Designing a minibinder for a gammaproteobacterial molecular chaperone

Target chaperone: MHSSCLKKLIASIILISNVTYSSFTLATVTMVGNRIIYPADAKERMLQFSNPDNIPYMVQVWTDINTPNSKPESADGPFIATPQLFKIESDQGQVVRLMFNNKLNLPTDRESLFHFNFLQFPGVDDSQKEQNKIVLLVTSRLKIFYRPKKLSLAPEEISEKIKFKLSKNKLEVFNNSPYYATFDKVELLDTNKNVIATIKDPQMVAPFSNDRWSTQTTIKNVAIVKYSLINDFGVSINYQFSL

Starting binder, 68 residues: MSLEEFLKEQKASLRKEIEENKGKKNYGPRYVWESPDMIITARPKVVIGGKKRVFKNSQELLDYLESL

Predicted structure:
């Protein structure tokens, strides 16, 4: 999904610089998976990158704790990534080894959140260095869930610890699990299962935490919260909670 | 391609792109695409006369090219 949107944007911007007709290219550099689960007892995680495009790309990776729009020079994540800067030729791949550097004293009863970033840009040969051109610098930012061993429940059971409470024009969500709960959709239904309201942009809820989401208006006759959580594999799984 | 021809083509294409994408959900001032799991941000980089400049979005780039 995100790779398709990125491909369309890149094709529309990059292809303008040539005098000849440009063909649509299929893809830029991608990483396997949209989220990283790092078990606390793992020595490393291997991150697979691939370049299905017909030109080479340079890639730079870094981690941060929680700095939106972070840059490599301000990277503060507690991980070592090897290699940090690399070139991927057309139709080739690269493995990046991600290792927790053990410099933070993290809770052992819940997940901790960090971020992985990679910047990609096209390679150019020496004959093109002086040419007038416009290129696209693309940064992808993913979540790293640092997961201690022996948490109080399995990750598939997060929904058993999600509770809701409706009051006036707000929906309260309680995450009583040791995991980050990532919501995709949240809908409020009546007893006939008609959708009465949809929560706009439901935010991820930290372990053992709660949040409040606006329903925009005071609503009545809500019986069910239908919601979805994104699992370890990036799949949205539907659940419901009776109010 | 001459600098003049390059600029003319890029401005025309940028104006078209900006107009065609006006108001679309996932087209923002920084080419930001967001999902619960991933944020993708794209920034245009211009090389003219060997000089490199990076912009936040297509509108900033167009404004710069029009100032030349």
């Amino acid at each position: 999904m995100h790779s398709s949107c990125l491909k369309k944007l890149i094709a529309s911007i990059i292809l303008i610089s040539n005098v000849t007709y440009s063909s649509f290219t299929l893809a830029t550099v991608t990483m396997v998976g949209n989220r990283i689960i790092y078990p606390a007892d793992a020595k490393e995680r291997m991150l697979q990158f691939s370049n299905p495009d017909n030109i080479p790309y340079m890639v730079q990776v870094w981690t941060d704790i929680n700095t939106p729009n972070s840059k490599p020079e301000s990277a503060d994540g507690p991980f070592i990534a090897t290699p940090q800067l690399f070139k991927i030729e057309s139709d080739q791949g690269q493995v990046v080894r991600l290792m927790f550097n053990n410099k933070l004293n993290l809770p052992t009863d819940r997940e901790s959140l960090f971020h992985f970033n990679f910047l990609q840009f096209p390679g150019v040969d020496d004959s093109q260095k002086e040419q007038n051109k416009i290129v696209l610098l693309v940064t992808s930012r993913l979540k790293i869930f640092y997961r201690p061993k022996k948490l109080s429940l399995a990750p598939e059971e997060i929904s058993e610890k999600i509770k809701f409470k409706l009051s006036k024009n707000k929906l309260e969500v309680f995450n009583n699990s040791p995991y980050y709960a990532t919501f995709d959709k949240v809908e409020l239904l009546d007893t006939n299962k008609n959708v009465i309201a949809t929560i706009k942009d439901p935010q991820m809820v930290a372990p053992f935490s709660n949040d409040r989401w606006s329903t925009q208006t005071t609503i009545k006759n809500v019986a069910i919260v239908k919601y979805s959580l994104i699992n370890d594999f990036g799949v949205s799984i539907n659940y419901q909670f009776s109010l | 391609m001459s600098l003049e021809e390059f600029l003319k083509e890029q401005k025309a294409s940028l104006r078209k792109e900006i107009e065609e994408n006006k108001g679309k959900k996932n087209y923002g001032p920084r080419y930001v695409w967001e999902s619960p799991d991933m944020i993708i941000t794209a920034r245009p980089k211009v090389v003219i006369g060997g000089k490199k400049r990076v912009f936040k979005n297509s509108q900033e780039l167009l404004d710069y090219l029009e100032s030349l």

At the starting site, the binder's second strand pairs through backbone hydrogen bonds with the target strand running from Lys133 to Lys143. The binder also meets the target's N-terminal helical region, including Leu6, Leu9 and Ile13. All structures and binding effects described here are computed, and none is measured. Each variant is made from, and compared with, the best design so far, called the parent.

1. What does S13L/G49N, in the first helix and a loop, do? Result: The predicted effect is neutral, and the parent stays. Binder Leu13 only grazes target Tyr21, while Asn49 keeps glycine's hydrogen bond to target Asn132. That bond uses the binder's backbone, which may explain the tolerance.

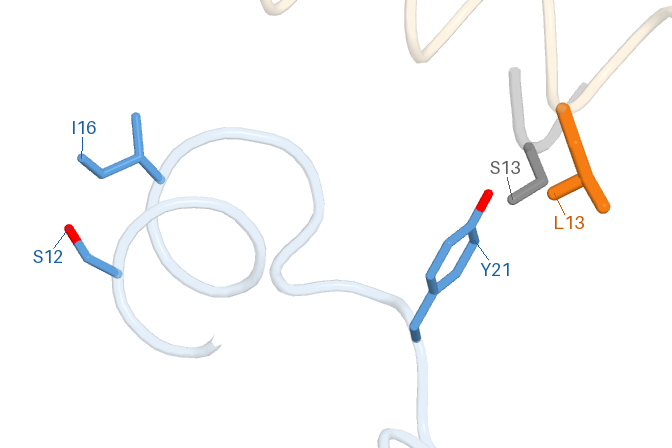
S13L near target Ile16 and Tyr21, with old side chains gray, new ones orange and target residues blue in the close-ups. In every panel, a dashed line is a polar contact in that particular model; the discussion ignores those that don't recur across predictions.

2. How does I48N/L65V, in the second strand and second helix, fare? Result: It ranks far lower. No reliable pose emerges, although binder Ile48 and Leu65 only brushed target Asn132 and Ile134. These hydrophobic side chains may support the binder's own fold.

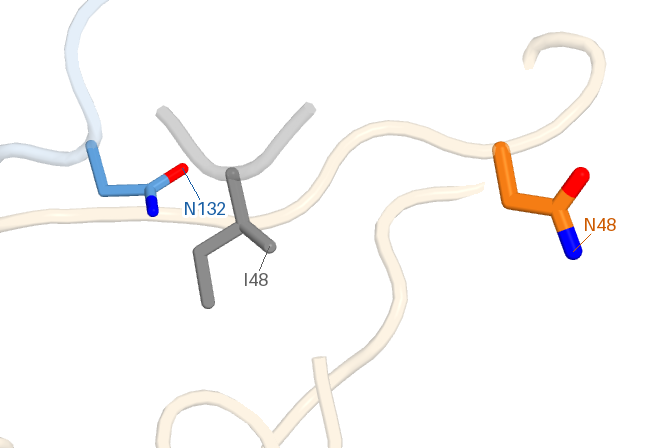
I48N beside target Asn132, with the variant overlaid on the parent's pose.

3. What follows from Y31F/I39L/A42W, in a loop and the second strand? Result: The variant is a poorer predicted binder. Binder Phe31 adds packing on target Leu136, Leu39 on target Arg141 and Trp42 on target Val138, while binder Met38 loses target His2. The mostly added contacts do not explain the decline.

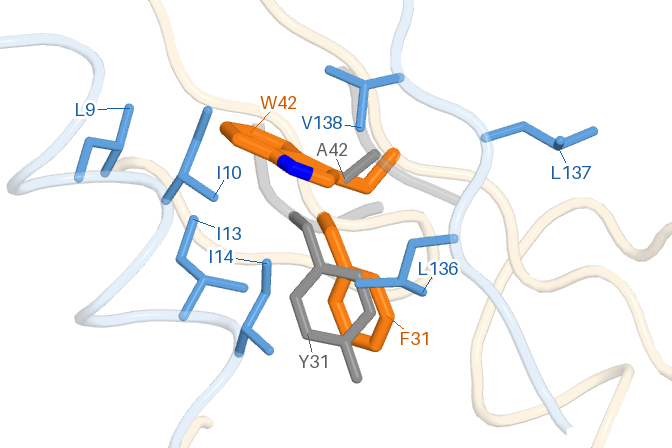
A42W and Y31F among target Ile13, Leu136 and Val138.

4. What happens with S13E/R30K/L61R, across both helices and a loop? Result: The modelled interface deteriorates sharply. The pose shifts, and binder Ile40 loses target Leu6. Positions 13 and 30 still make little or no contact, but binder Arg61 barely reaches target Ile134, against which leucine packed. A charge probably suits this hydrophobic spot poorly.

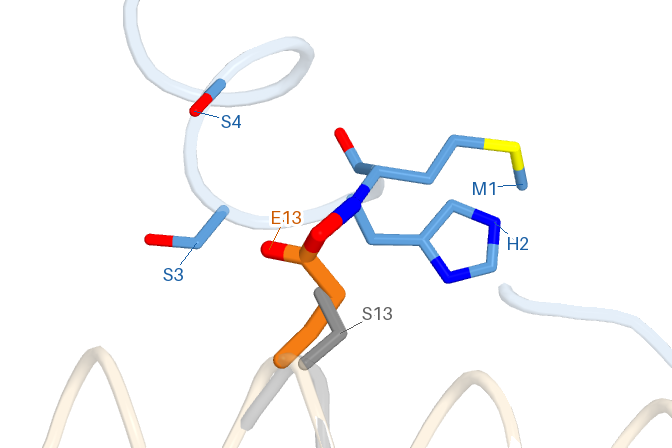
S13E near target residues Met1 to Ser4, with the parent overlaid on the variant's pose.

5. How does P36F/R43E, in a loop and the second strand, compare? Result: It ranks lower. Binder Phe36 keeps proline's contacts, and Glu43 gains a salt bridge to target Lys71. However, binder Asp37 rearranges, leaving target Asn34 and Ile230. Proline's rigidity may help position this loop.

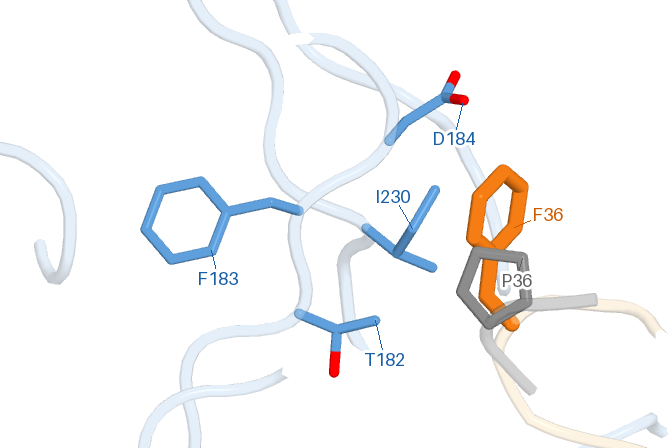
P36F beside target Asp184 and Ile230.

6. What about P36G/M38I/V47E, in that same loop and strand? Result: The predicted effect is negative. Binder Gly36 gives up the hydrogen bond to target Lys143 and most of proline's packing, and Ile38 lacks methionine's contact with target His2. Binder Asp37 again leaves target Asn34 and Ile230. New salt bridges, including binder Glu47 to target Lys133, apparently cannot compensate.

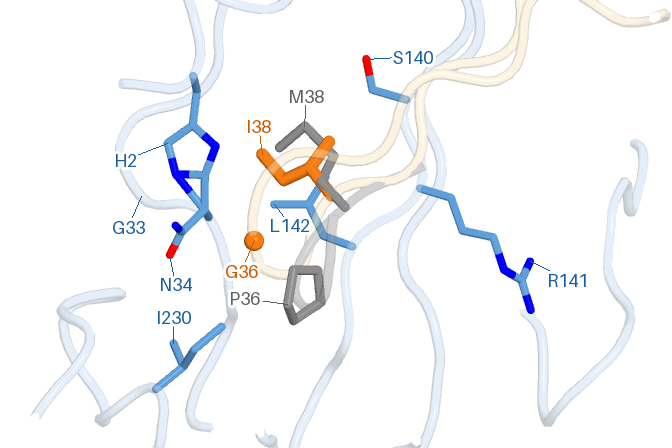
M38I and P36G near target Asn34, Leu142 and Ile230.

7. What does D37E/R43G/K45A do in this region? Result: The combination is predicted to be tolerated, and the parent stays. Binder Glu37 preserves the salt bridge to target Arg35. Binder Gly43 and Ala45 retain backbone bonds to target Leu137 and Val135, though Ala45 no longer packs on Val135. Strand pairing seems not to need long side chains here.

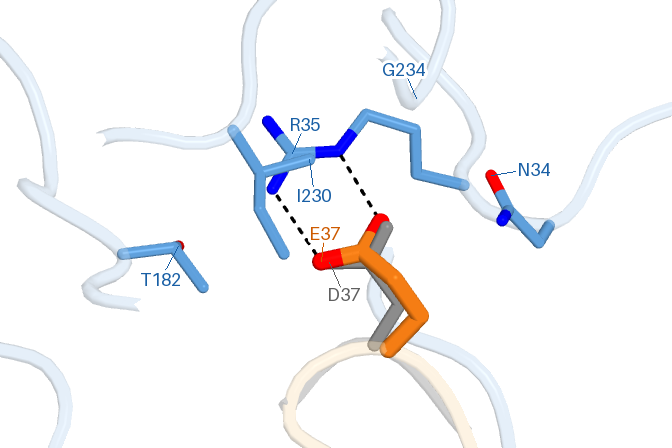
D37E beside target Asn34, Arg35 and Ile230.

8. How does F6H/E17I/R43I, in the first helix and second strand, perform? Result: It is a much poorer predicted binder, with no dependable pose. Binder Phe6 had packed on target Asn132, Lys133 and Ile134, and Glu17 on target Ile13. Histidine may be too polar at position 6, but the replacements cannot be separated.

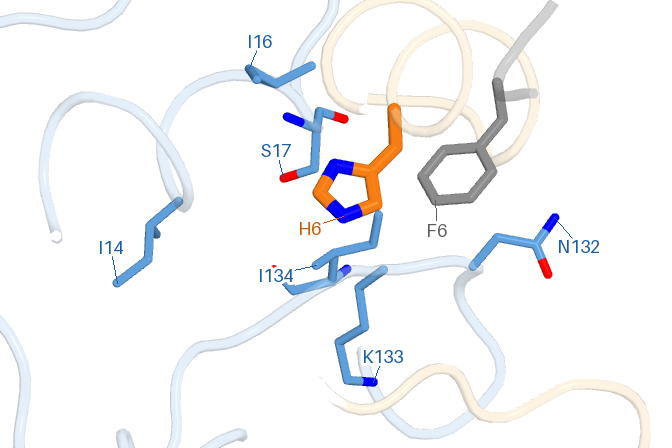
F6H near target Asn132, Lys133 and Ile134, overlaid on the parent's pose.

9. What comes of F6A/L61I, one replacement in each helix? Result: The predicted effect is strongly negative, and the pose is uncertain. Both original side chains packed on target Ile134. Removing the ring and changing leucine's branching could undo that hydrophobic cluster.

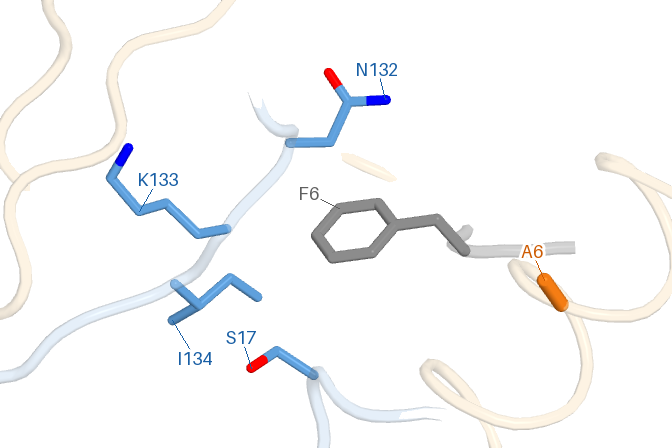
F6A near target Asn132, Lys133 and Ile134, overlaid on the parent's pose.

10. Where does L3F/E17Q/K45Q, in the first helix and second strand, rank? Result: It ranks lower. Binder Phe3 packs on target Asn132, which leucine only grazed, while binder Phe6 loses that contact. Binder Gln17 trades packing on target Ile13 for a hydrogen bond to the target's Ser12 backbone, and Gln45 stops packing on target Val135. Lost hydrophobic contact may contribute.

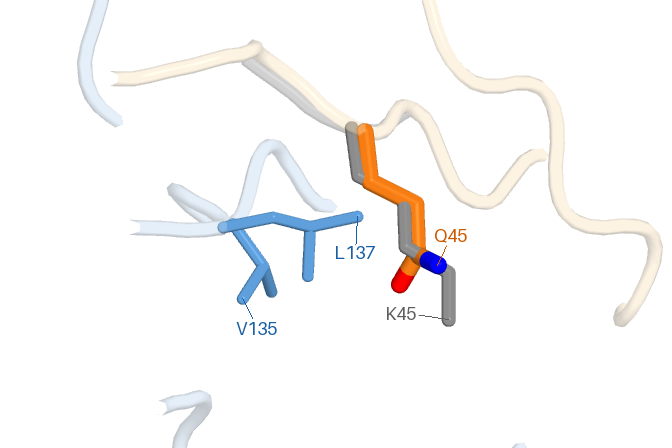
K45Q beside target Val135 and Leu137.

11. What is the effect of L3F/G49N? Result: The pair is predicted to be damaging. Binder Asn49 keeps its backbone bond, and Phe3 again takes Phe6's place against target Asn132. Since G49N was tolerated in variant 1, albeit with a different partner, Phe3 is the likelier cause.

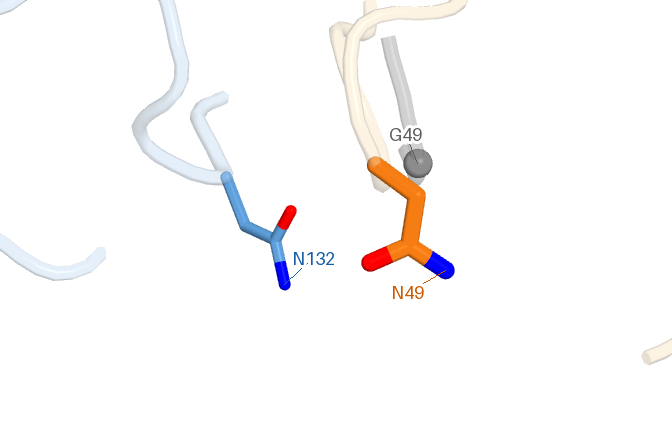
G49N beside target Asn132.

12. How does L3F/R43S/K45L fare? Result: The modelled interface deteriorates. Binder Ser43 and Leu45 preserve the strand contacts, but Phe3 engages target Asn132 as Phe6 loses it, and binder Leu61 leaves target Ile134. The extra ring may disturb neighboring packing.

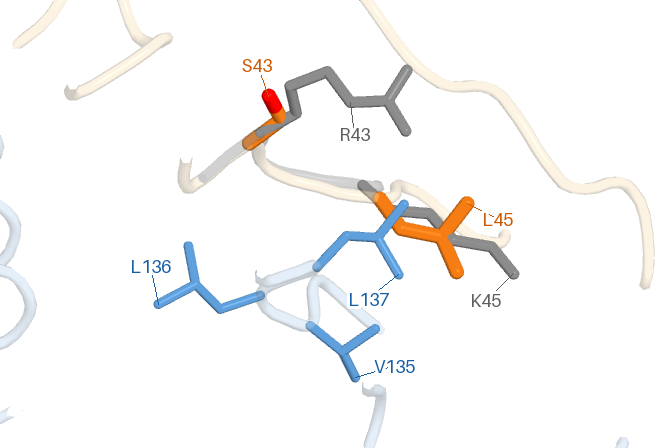
K45L and R43S along target Val135, Leu136 and Leu137.

13. What happens with L3P/D37F/A42G, spanning helix, loop and strand? Result: It ranks far lower, without a trustworthy pose. Phenylalanine cannot reproduce binder Asp37's salt bridge to target Arg35, and glycine removes the methyl group that met target Leu136. Proline may also disrupt the helix. Any of these could contribute.

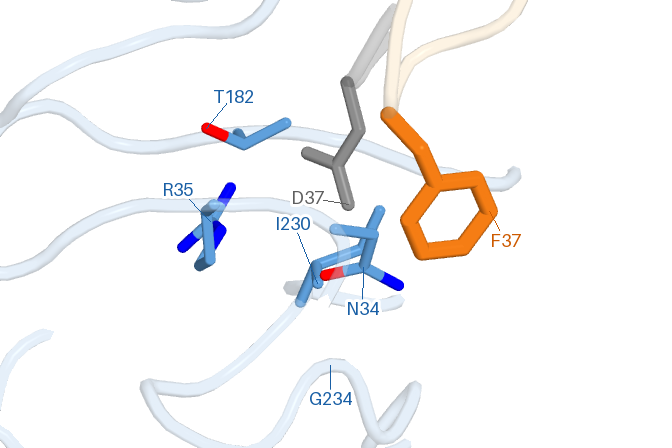
D37F near target Asn34, Arg35 and Ile230, overlaid on the parent's pose.

14. How does L3F/P44E/K45E, in the first helix and second strand, compare? Result: It is predicted to be very damaging. The pose shifts: binder Phe3 packs on target Asn132 and Glu44 on target Ile134, while Glu45 loses packing on target Val135. Binder Leu61 and Ile40 leave target Ile134 and Leu6, respectively. Adjacent acids probably suit this hydrophobic stretch poorly.

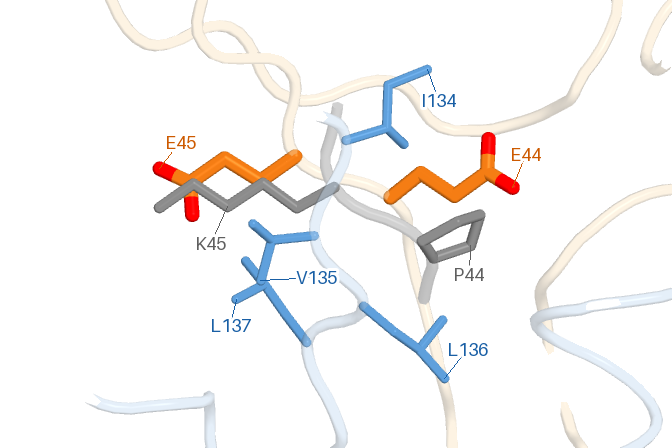
K45E and P44E along target residues Ile134 to Leu137.

15. What does Q10L/V32L, in the first helix and first strand, do? Result: The modelled interface improves, and this variant becomes the parent. Binder Leu10 keeps glutamine's packing on target Ile134 but drops its hydrogen bond to the target's Ile16 backbone. Binder Leu32 reaches target Ile13 and Val138, where valine had no stable contact. That added hydrophobic packing plausibly helps.

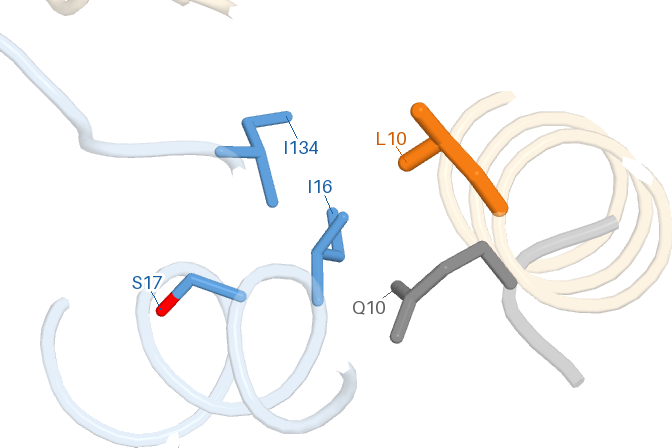
Q10L near target Ile16 and Ile134.

16. What follows from F6W/Y31Q/K45M, spanning helix, loop and strand? Result: It is a better predicted binder and is carried forward. Binder Trp6 keeps contact with target Asn132 and Lys133 and adds target Val19. Binder Met45 packs on target Val135 as well as Leu137, and Gln31 gives up only a glancing contact with target Asn69. The larger ring and uncharged chain may cover the nonpolar surface better.

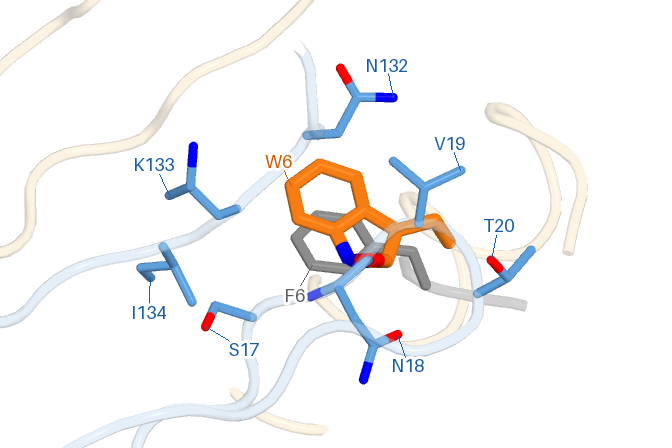
F6W among target Val19, Asn132, Lys133 and Ile134.

17. How does L10K/I39E/K56E, spanning helix, strand and loop, perform? Result: The predicted effect is positive, and the replacements are kept. Binder Glu56 forms a salt bridge to target Lys71 and a hydrogen bond to target Asn69, where lysine made no lasting contact. Binder Glu39 adds packing on target Arg141 to its backbone bond. Binder Lys10 packs on target Ile134, which Leu10 only grazed in this parent. Acids near basic target residues plausibly help, though no replacement is isolated.

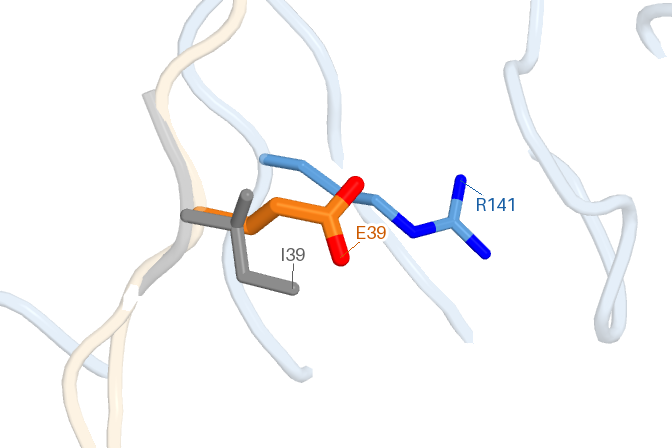
I39E beside target Arg141.

Variant 17 is the best overall, ranking far above the start with a confidently predicted interface. It carries F6W/Q10K/Y31Q/V32L/I39E/K45M/K56E.

Final binder: MSLEEWLKEKKASLRKEIEENKGKKNYGPRQLWESPDMEITARPMVVIGGKKRVFENSQELLDYLESL

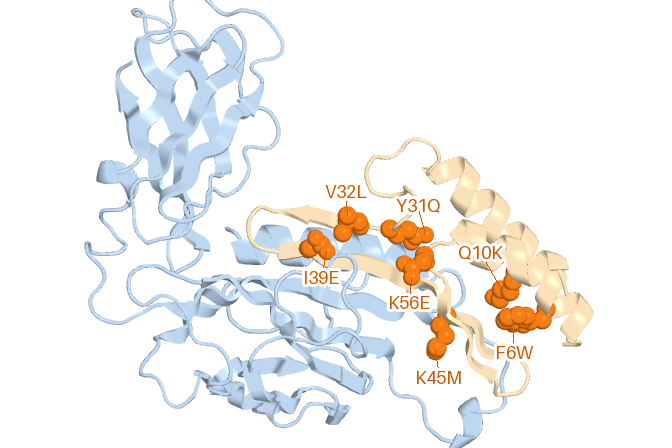
The final complex, with the target pale blue, the binder pale orange and side chains that differ from the start as orange spheres.

What does this target want from a binder? The predictions favor a strand whose backbone, at binder positions 39, 41, 43, 45 and 47, pairs with target residues Arg141 back to Lys133. Around it they favor hydrophobic packing: a large aromatic at binder position 6, with Val46 and Leu61, against target Ile134; methionine at 45 over target Val135 and Leu137; and binder Trp33, Met38 and Ile40 against the target's N-terminal helical region. Elsewhere they favor proline at 36 and acids at 37, 39 and 56, near target Arg35, Arg141 and Lys71.

Because every variant combines replacements, the cautions are inferences. The predictions disfavor phenylalanine at 3, a small or polar residue at 6, added bulk at 42, paired acids at 44 and 45, and replacing binder Pro36, Leu61 or the Ile48 and Leu65 pair. A new contact or salt bridge does not by itself ensure better predicted binding.